A binder for this bacterial N-acetyltransferase had to engage a surface of mixed chemistry, where hydrophobic side chains lie among acidic and basic ones across loops, strands and a short stretch of helix. Covering nonpolar groups on such a surface is generally favourable, but burying a charge without a partner is costly. The binder was a nanobody of 122 residues. All structures and binding effects were computed rather than measured, with a model's score for the interface serving as the basis of comparison.

Target sequence: MIQKQSWKDEIRILITDEENLGSVQISIPSYVSDIFGKADALIYALFVDDAHRRCGVAKRLLQLAEQQAKLNGVKIIGLEFNKDESESFVFEWYLNNGYKPFNKESNLLIKKI

Starting nanobody sequence: QVQLAESGGGLVQAGGSLRLSCAASGRTDSLYLMGWFRQAPGKERDFVAGIFISTGRTYYADSVKGRFTITRDNYKNTLYLQMDSLKPEDTAVYYCKGSEDDEDEDLILDVWGQGTLVTVSS

A model of the two together, with the target as the first chain:
């Protein structure tokens, strides 16, 4: 389900699929200057069980993450994507969900929500 | 668009305090995020502190945490940075930044002030 942890200057939100098929985490960065100046929040640790990758679980988790960030005042959500360590179809999947590189050389993908 | 004007910079001794102001004017109801950045001579502009307008939640760079406090006066559309326990390393031009959500054009727009100089002498 949705679990929220708050520190003085950071919010972390863990979203787990109701059937435990996957999870996603969001950090609303407290004082990380690179993220705050380029994105308002960071998605990390998006995971979906291998047997259910084509069932839309990842997209549902991504949308829930975006909704939770929006509820916390976020307008630009981001994630770090390393092309050297990830399969190319994952990059295209984020593009199809409205993400784009912050700039041509950045590993940071951003989306206005 | 929004215009930002910083004030309050000056010369202060190490250990002293200073309060910066950033007055926002124009279409300020589109602002959702404001913050302070600083640029020392020969260096890139670094994040100092930020505030989400809707929630009031604040964020600080590690180098200023516990010494600086960002606040905002909603009635005057003015952002403040209270700087305590100042160090010579805090010497920089301080810039106010605002981010606007232009929902009509589906754009996020950034606006910067012209900067105010803070010099901390030992």
């Amino acid at each position: 389900m949705i679990q929220k942890q708050s520190w003085k200057d950071e919010i972390r939100i863990l979203i787990t699929d109701e059937e435990n098929l996957g999870s996603v985490q969001i950090s609303i960065p407290s004082y990380v200057s690179d993220i705050f100046g380029k994105a308002d929040a960071l998605i990390y640790a998006l995971f979906v069980d291998d047997a259910h990758r084509r069932c839309g679980v990842a997209k549902r988790l991504l949308q829930l993450a975006e909704q939770q960030a929006k509820l916390n005042g976020v307008k630009i959500i981001g994630l770090e994507f390393n092309k050297d360590e990830s399969e190319s179809f994952v990059f295209e999947w984020y593009l199809n969900n409205g993400y784009k590189p912050f700039n041509k050389e950045s590993n940071l993908l951003i989306k206005k929500i | 668009q929004v215009q930002l004007a910083e004030s309050g910079g000056g010369l202060v001794q190490a250990g002293g305090s200073l309060r910066l102001s950033c007055a926002a004017s124009g279409r300020t109801d589109s602002l959702y995020l404001m913050g302070w950045f600083r640029q020392a001579p020969g260096k890139e502009r670094d994040f100092v502190a930020g505030i989400f307008i809707s929630t009031g939640r604040t964020y600080y760079a590690d180098s200023v945490k516990g010494r600086f406090t960002i606040t905002r006066d909603n009635y005057k559309n003015t952002l403040y940075l209270q700087m305590d326990s100042l160090k010579p390393e805090d010497t920089a031009v301080y810039y106010c930044k605002g981010s606007e959500d232009d929902e009509d054009e589906d754009l996020i727009l950034d606006v910067w002030g012209q900067g105010t100089l803070v010099t901390v002498s030992s």

Residues were numbered sequentially along each chain, not by an antibody scheme. All mutations were in the nanobody, and each variant was compared with the parent sequence, the best design up to that point.

The first variant carried T55V in CDR2. The starting design had no reliable pose, so no contacts could be assigned to Thr55. The modelled interface improved, and the mutation was kept. Val55 packed against target Asn72, suggesting that a methyl group suited this spot better than the threonine hydroxyl.

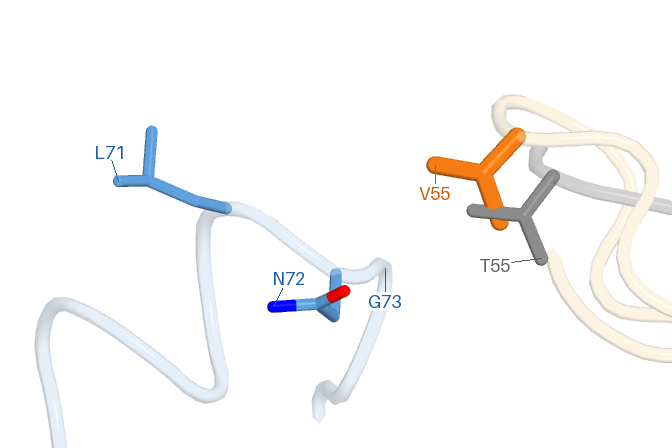
T55V beside target Leu71, Asn72 and Gly73, with the old side chain in gray, the new one in orange and target residues in blue. The close-ups each come from a single predicted structure, whose polar contacts are dashed; the text goes by what most predictions agree on, which may be fewer bonds.

L33K/D101Q altered Leu33 in CDR1, which grazed target Asp40, and Asp101 in CDR3, which packed on target Lys75 and formed salt bridges with Lys75 and Lys112. This variant was inferior by the score and could not be placed with confidence. Losing the salt bridges may have contributed, although the two mutations could not be separated.

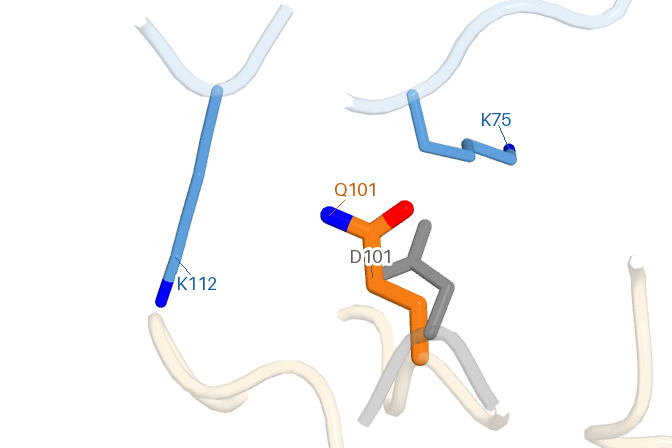
D101Q with target Lys75 and Lys112.

F52R replaced a CDR2 ring that lay against target Ile28, Pro29, Asp40 and Gly73. The modelled interface deteriorated sharply, and no dependable pose remained. Although arginine could in principle pair with Asp40, a flexible, charged side chain was probably a poor substitute for a flat ring in this largely nonpolar spot.

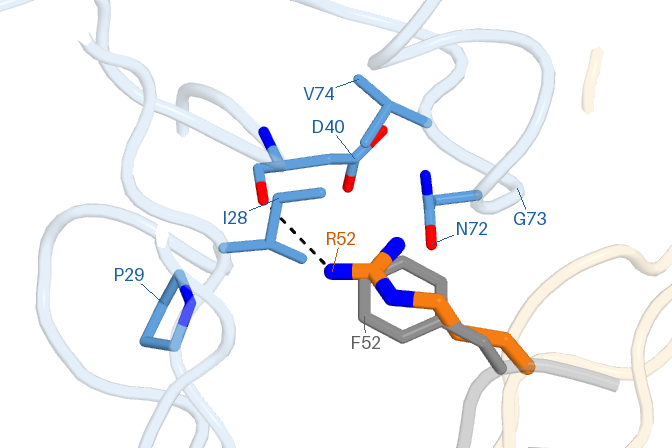
F52R among target Ile28, Pro29, Asp40, Asn72, Gly73 and Val74.

In L33I/F52I, the same ring and Leu33, with its marginal contact to target Asp40, both became isoleucine. The score placed this variant below the parent sequence, and its pose was uncertain. Hydrophobicity alone was apparently insufficient, but the loss could have come from either position.

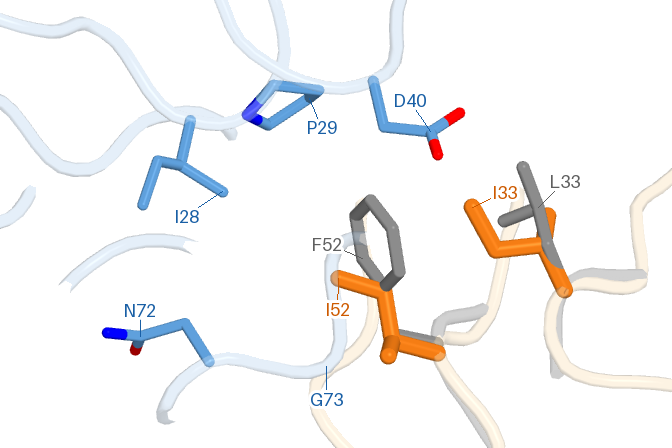
F52I and L33I near target Ile28, Pro29, Asp40, Asn72 and Gly73.

S99R changed a CDR3 serine that made no consistent contact with the target. The modelled interface improved greatly, and this variant became the parent sequence. Arg99 formed a salt bridge with target Asp40, packed on Phe36 and hydrogen-bonded to the backbone of Phe36 and Gly37. Around it, binder Leu33 gained contact with target Ile35 and Phe36, and binder Phe47 moved from Phe36 to Ile35, while binder Phe52 and Lys65 lost target Ile28 and Asp9, respectively. Arginine probably suited the position because it could reach the acid and the loop backbone together.

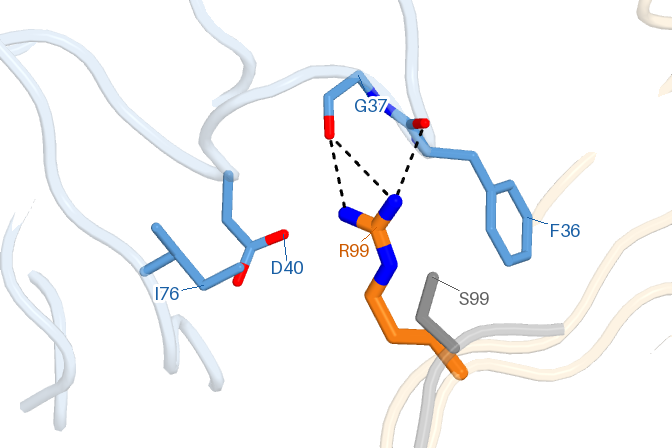
S99R with target Phe36, Gly37, Asp40 and Ile76.

Tyr32 in CDR1, which hydrogen-bonded to target Asp40 and packed on Asp40 and Lys75, was next changed by Y32N. The result was far inferior by the score, with no trustworthy pose. Asparagine can also donate a hydrogen bond, but it presumably lacked the reach and broad packing surface of tyrosine.

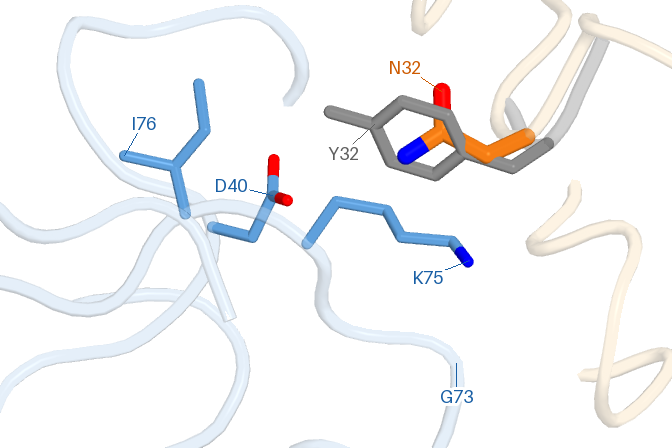
Y32N laid onto the parent's pose, with target Asp40, Gly73, Lys75 and Ile76.

L33F enlarged the leucine that now rested on target Ile35 and Phe36. A marked deterioration of the modelled interface followed. The pose shifted, leaving Phe33 without a stable contact. Binder Phe47 and Tyr59 lost target Ile35, and binder Lys97 lost Phe36, while new contacts arose from binder Phe47 to target Tyr31 and from binder Lys65 to the backbone of target Lys8. The ring was probably too bulky for the space that leucine had filled.

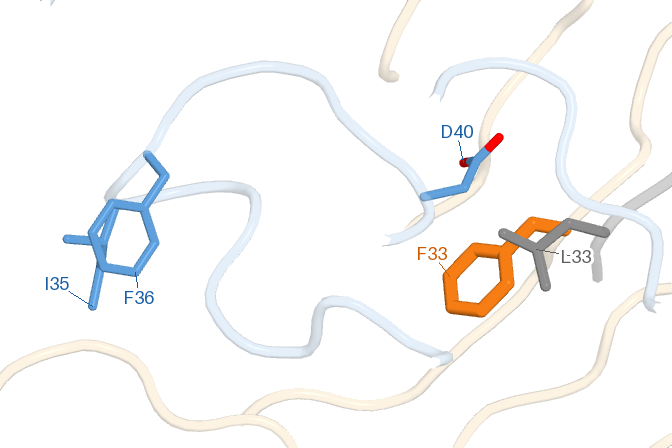
L33F beside target Ile35, Phe36 and Asp40.

K97D reversed the charge of a residue at the base of CDR3 that packed on target Phe36. By the score, the variant was much inferior. Asp97 still touched Phe36, and binder Lys65 regained target Asp9, so the contacts did not explain the loss. A carboxylate may have been costly to bury beside the aromatic ring.

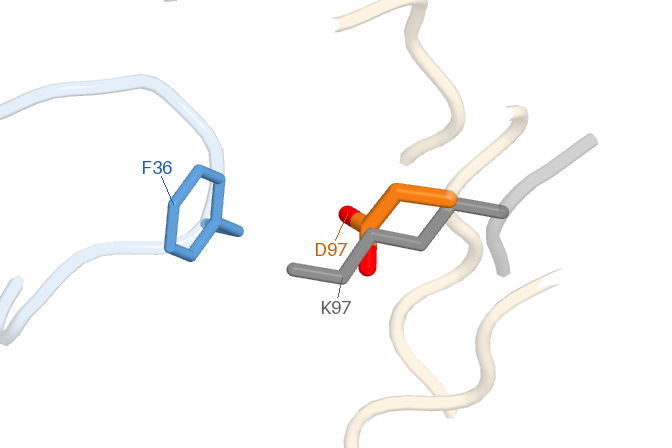
K97D next to target Phe36.

L107I exchanged a CDR3 leucine, only lightly in contact with target Lys112, for its isomer. The modelled interface was essentially unchanged, and the parent sequence was retained. Ile107 made the same glancing contact, consistent with a peripheral position where branching mattered little.

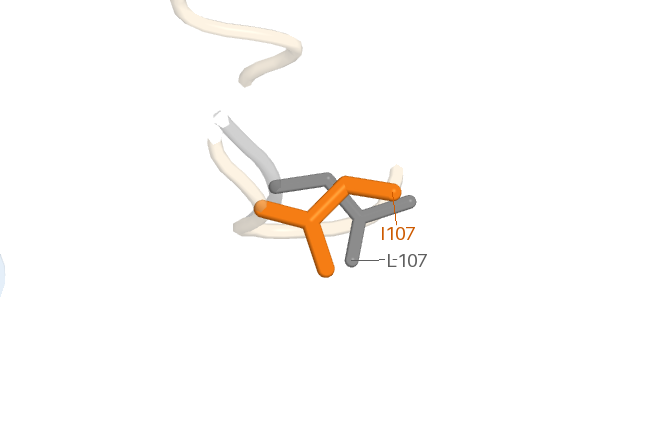
L107I, with no target residue close enough to be drawn.

Y59R/I108L combined a mutation of CDR2 Tyr59, which packed on target Asp9, Pro29 and Ile35, with one of CDR3 Ile108, which packed on target Ile76 and Lys112. The modelled interface deteriorated severely. Arg59 no longer touched Asp9, and Leu108 no longer touched Lys112. The salt bridges from binder Arg99 to target Asp40 and from binder Asp106 to Lys112 also disappeared, as did the contact of binder Phe52 with target Gly73. New backbone hydrogen bonds from binder Asp102 and Glu105 to Lys112 apparently did not compensate, and neither mutation could be blamed alone.

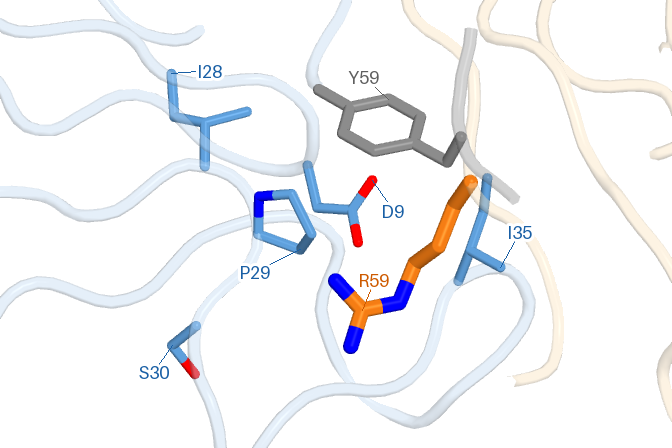
Y59R with target Asp9, Ile28, Pro29, Ser30 and Ile35.

D101L put a hydrocarbon side chain in place of the aspartate that bridged target Lys75 and Lys112. This variant scored far below the parent sequence. Leu101 packed on both lysines but could pair with neither charge. Binder Glu103 formed a salt bridge with Lys112, while binder Ile108 lost its contact there. Packing and a substitute acid nearby seemed unable to replace a carboxylate set between the two lysines.

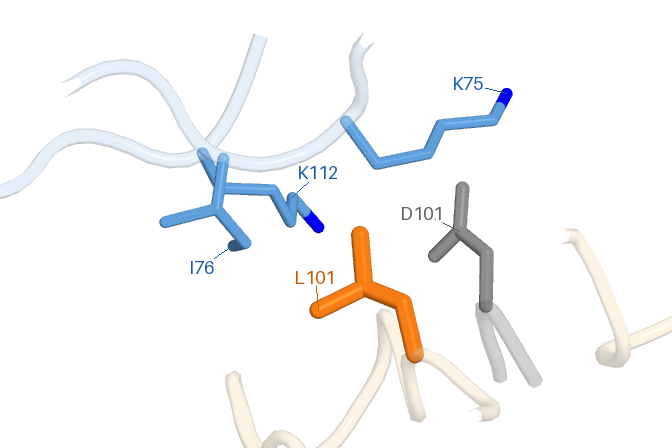
D101L with target Lys75, Ile76 and Lys112.

R57Q/Y59F changed two CDR2 residues. Arg57 packed on target Ile11 and hydrogen-bonded to Asn72, and Tyr59 lay against target Asp9, Pro29 and Ile35. The variant was superior by the score, and both mutations were carried forward. Gln57 kept Ile11 and hydrogen-bonded instead to the backbone of target Ile28, while Phe59 preserved the packing of the tyrosine. Binder Phe47 regained target Phe36 and binder Phe52 added target Ile28 and Val74, although binder Leu33 lost Ile35 and Arg99 lost its bond to the Phe36 backbone. CDR2 may have settled more closely onto the nonpolar surface, but the gain could be credited only to the pair.

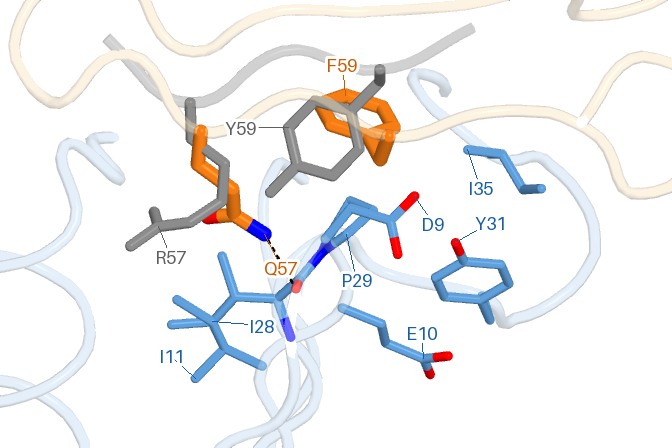
Y59F and R57Q with target Asp9, Glu10, Ile11, Ile28, Pro29, Tyr31 and Ile35.

D101N replaced the aspartate paired with target Lys75 and Lys112 by a neutral amide of similar shape. The modelled interface deteriorated. Asn101 packed on Lys75 and hydrogen-bonded to Lys112, but the salt bridges were gone. In addition, binder Gln57 lost its backbone hydrogen bond, and binder Asp62 came close to the like charge of target Asp9. Together with the larger loss for leucine, this suggested that polarity helped at position 101 but negative charge served best.

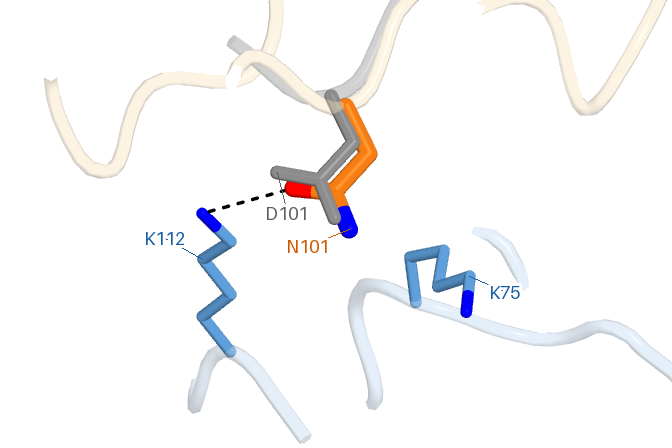
D101N with target Lys75 and Lys112.

I108V shortened by one carbon the side chain that lay on target Ile76 and Lys112. It proved inferior by the score. Val108 reached only Ile76. Binder Leu33 and Phe59 picked up contacts, but binder Phe47 lost target Phe36, Phe52 lost target Val74, and Gln57 lost its bond to target Ile28. Since leucine had also missed Lys112, both the length and the branching of isoleucine may have been needed to span the two target residues.

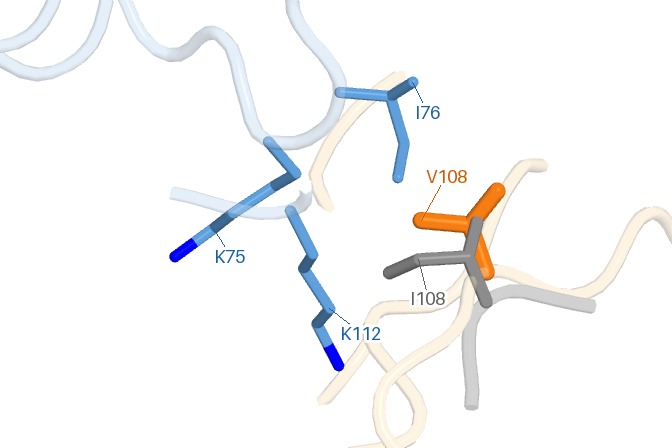
I108V with target Lys75, Ile76 and Lys112.

Q57S trimmed the glutamine that packed on target Ile11 and hydrogen-bonded to the backbone of Ile28. Relative to the parent sequence, the modelled interface deteriorated. Ser57 only brushed Ile11 and made no such bond, probably because it was too short to carry its polar group to the target backbone.

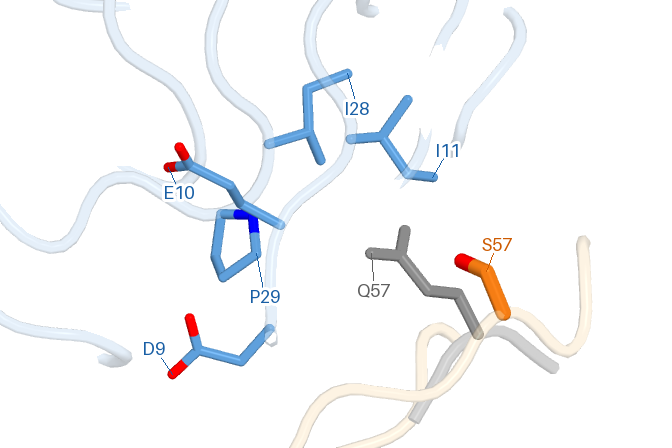
Q57S with target Asp9, Glu10, Ile11, Ile28 and Pro29.

F59V/R99T placed small, branched residues at two positions. Phe59 had covered target Asp9, Pro29 and Ile35, and Arg99 had engaged target Phe36, the Gly37 backbone and Asp40. The variant was greatly inferior by the score and had no well-defined pose. Neither replacement was likely to reach the former partners, though their separate costs remained unknown.

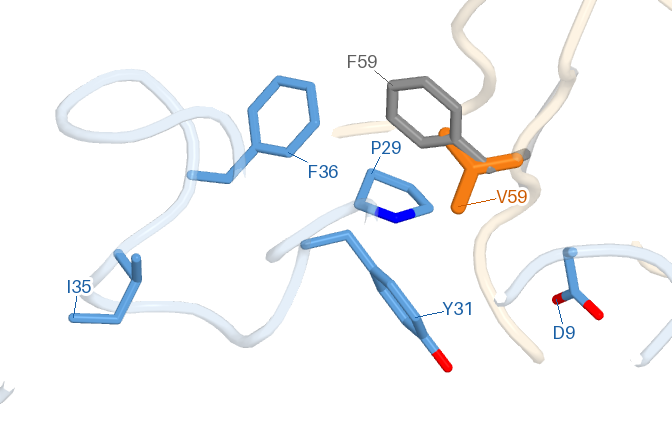
F59V with target Asp9, Pro29, Tyr31, Ile35 and Phe36.

F52N/G98D altered Phe52, now packed on target Ile28, Asp40, Gly73 and Val74, and CDR3 Gly98, which just reached target Phe36. The modelled interface deteriorated steeply, and the nanobody could not be positioned reliably. Removing the ring, as in the earlier variants at position 52, or crowding Phe36 with an acid could each have been responsible.

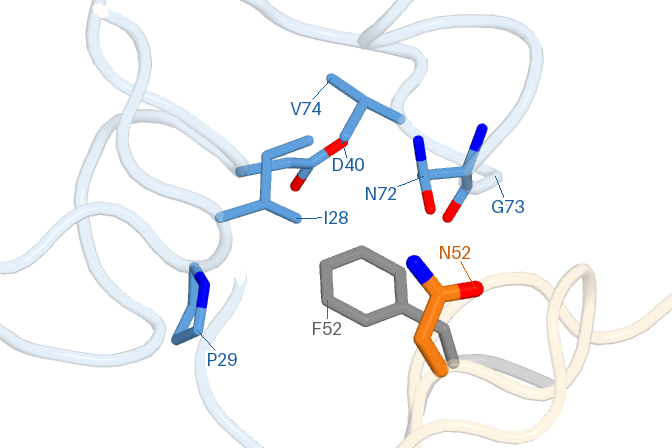
F52N laid onto the parent's pose, with target Ile28, Pro29, Asp40, Asn72, Gly73 and Val74.

The best design overall carried T55V/R57Q/Y59F/S99R. It was far superior to the starting sequence by the score, and its interface was predicted with confidence.

Final nanobody sequence: QVQLAESGGGLVQAGGSLRLSCAASGRTDSLYLMGWFRQAPGKERDFVAGIFISVGQTFYADSVKGRFTITRDNYKNTLYLQMDSLKPEDTAVYYCKGREDDEDEDLILDVWGQGTLVTVSS

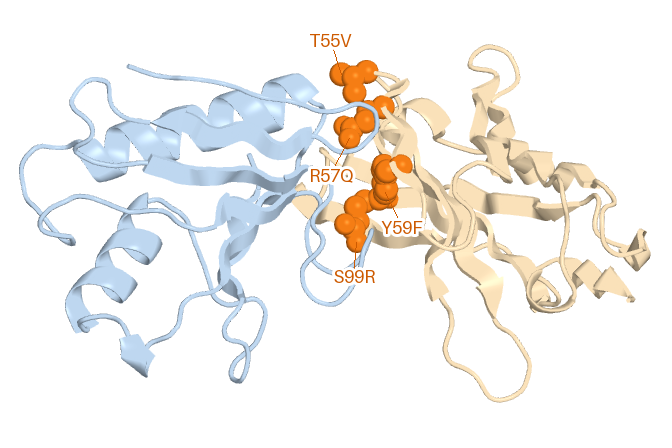
The final complex, with the target in pale blue, the binder in pale orange and the side chains that differ from the start as orange spheres.

The predictions favoured a binder that surrounded target Phe36 and met the neighbouring charges with opposite ones. Binder Leu33, Lys97 and Arg99, with framework Phe37 and Phe47, all packed on Phe36, and Lys97 also hydrogen-bonded to its backbone. Target Asp40 was best served by arginine at binder position 99 and tyrosine at 32. Target Lys75 and Lys112 called for an acid at position 101, supported by Asp106 on Lys112 and by isoleucine at 108 spanning target Ile76 and Lys112. In CDR2, the preferred residues were aromatic rings at 52 and 59, over target Ile28 and Val74 and over Pro29 and Ile35 respectively, together with valine at 55 against target Asn72 and glutamine at 57 reaching the Ile28 backbone.

The predictions disfavoured a bulky ring at position 33, an acid at 97, a neutral residue at 101 and shorter side chains at 32, 57 or 108. Every variant that gave up the ring at 52 or 59 was also inferior, although most carried a second mutation. Only the conservative exchange at peripheral position 107 left the modelled interface about the same.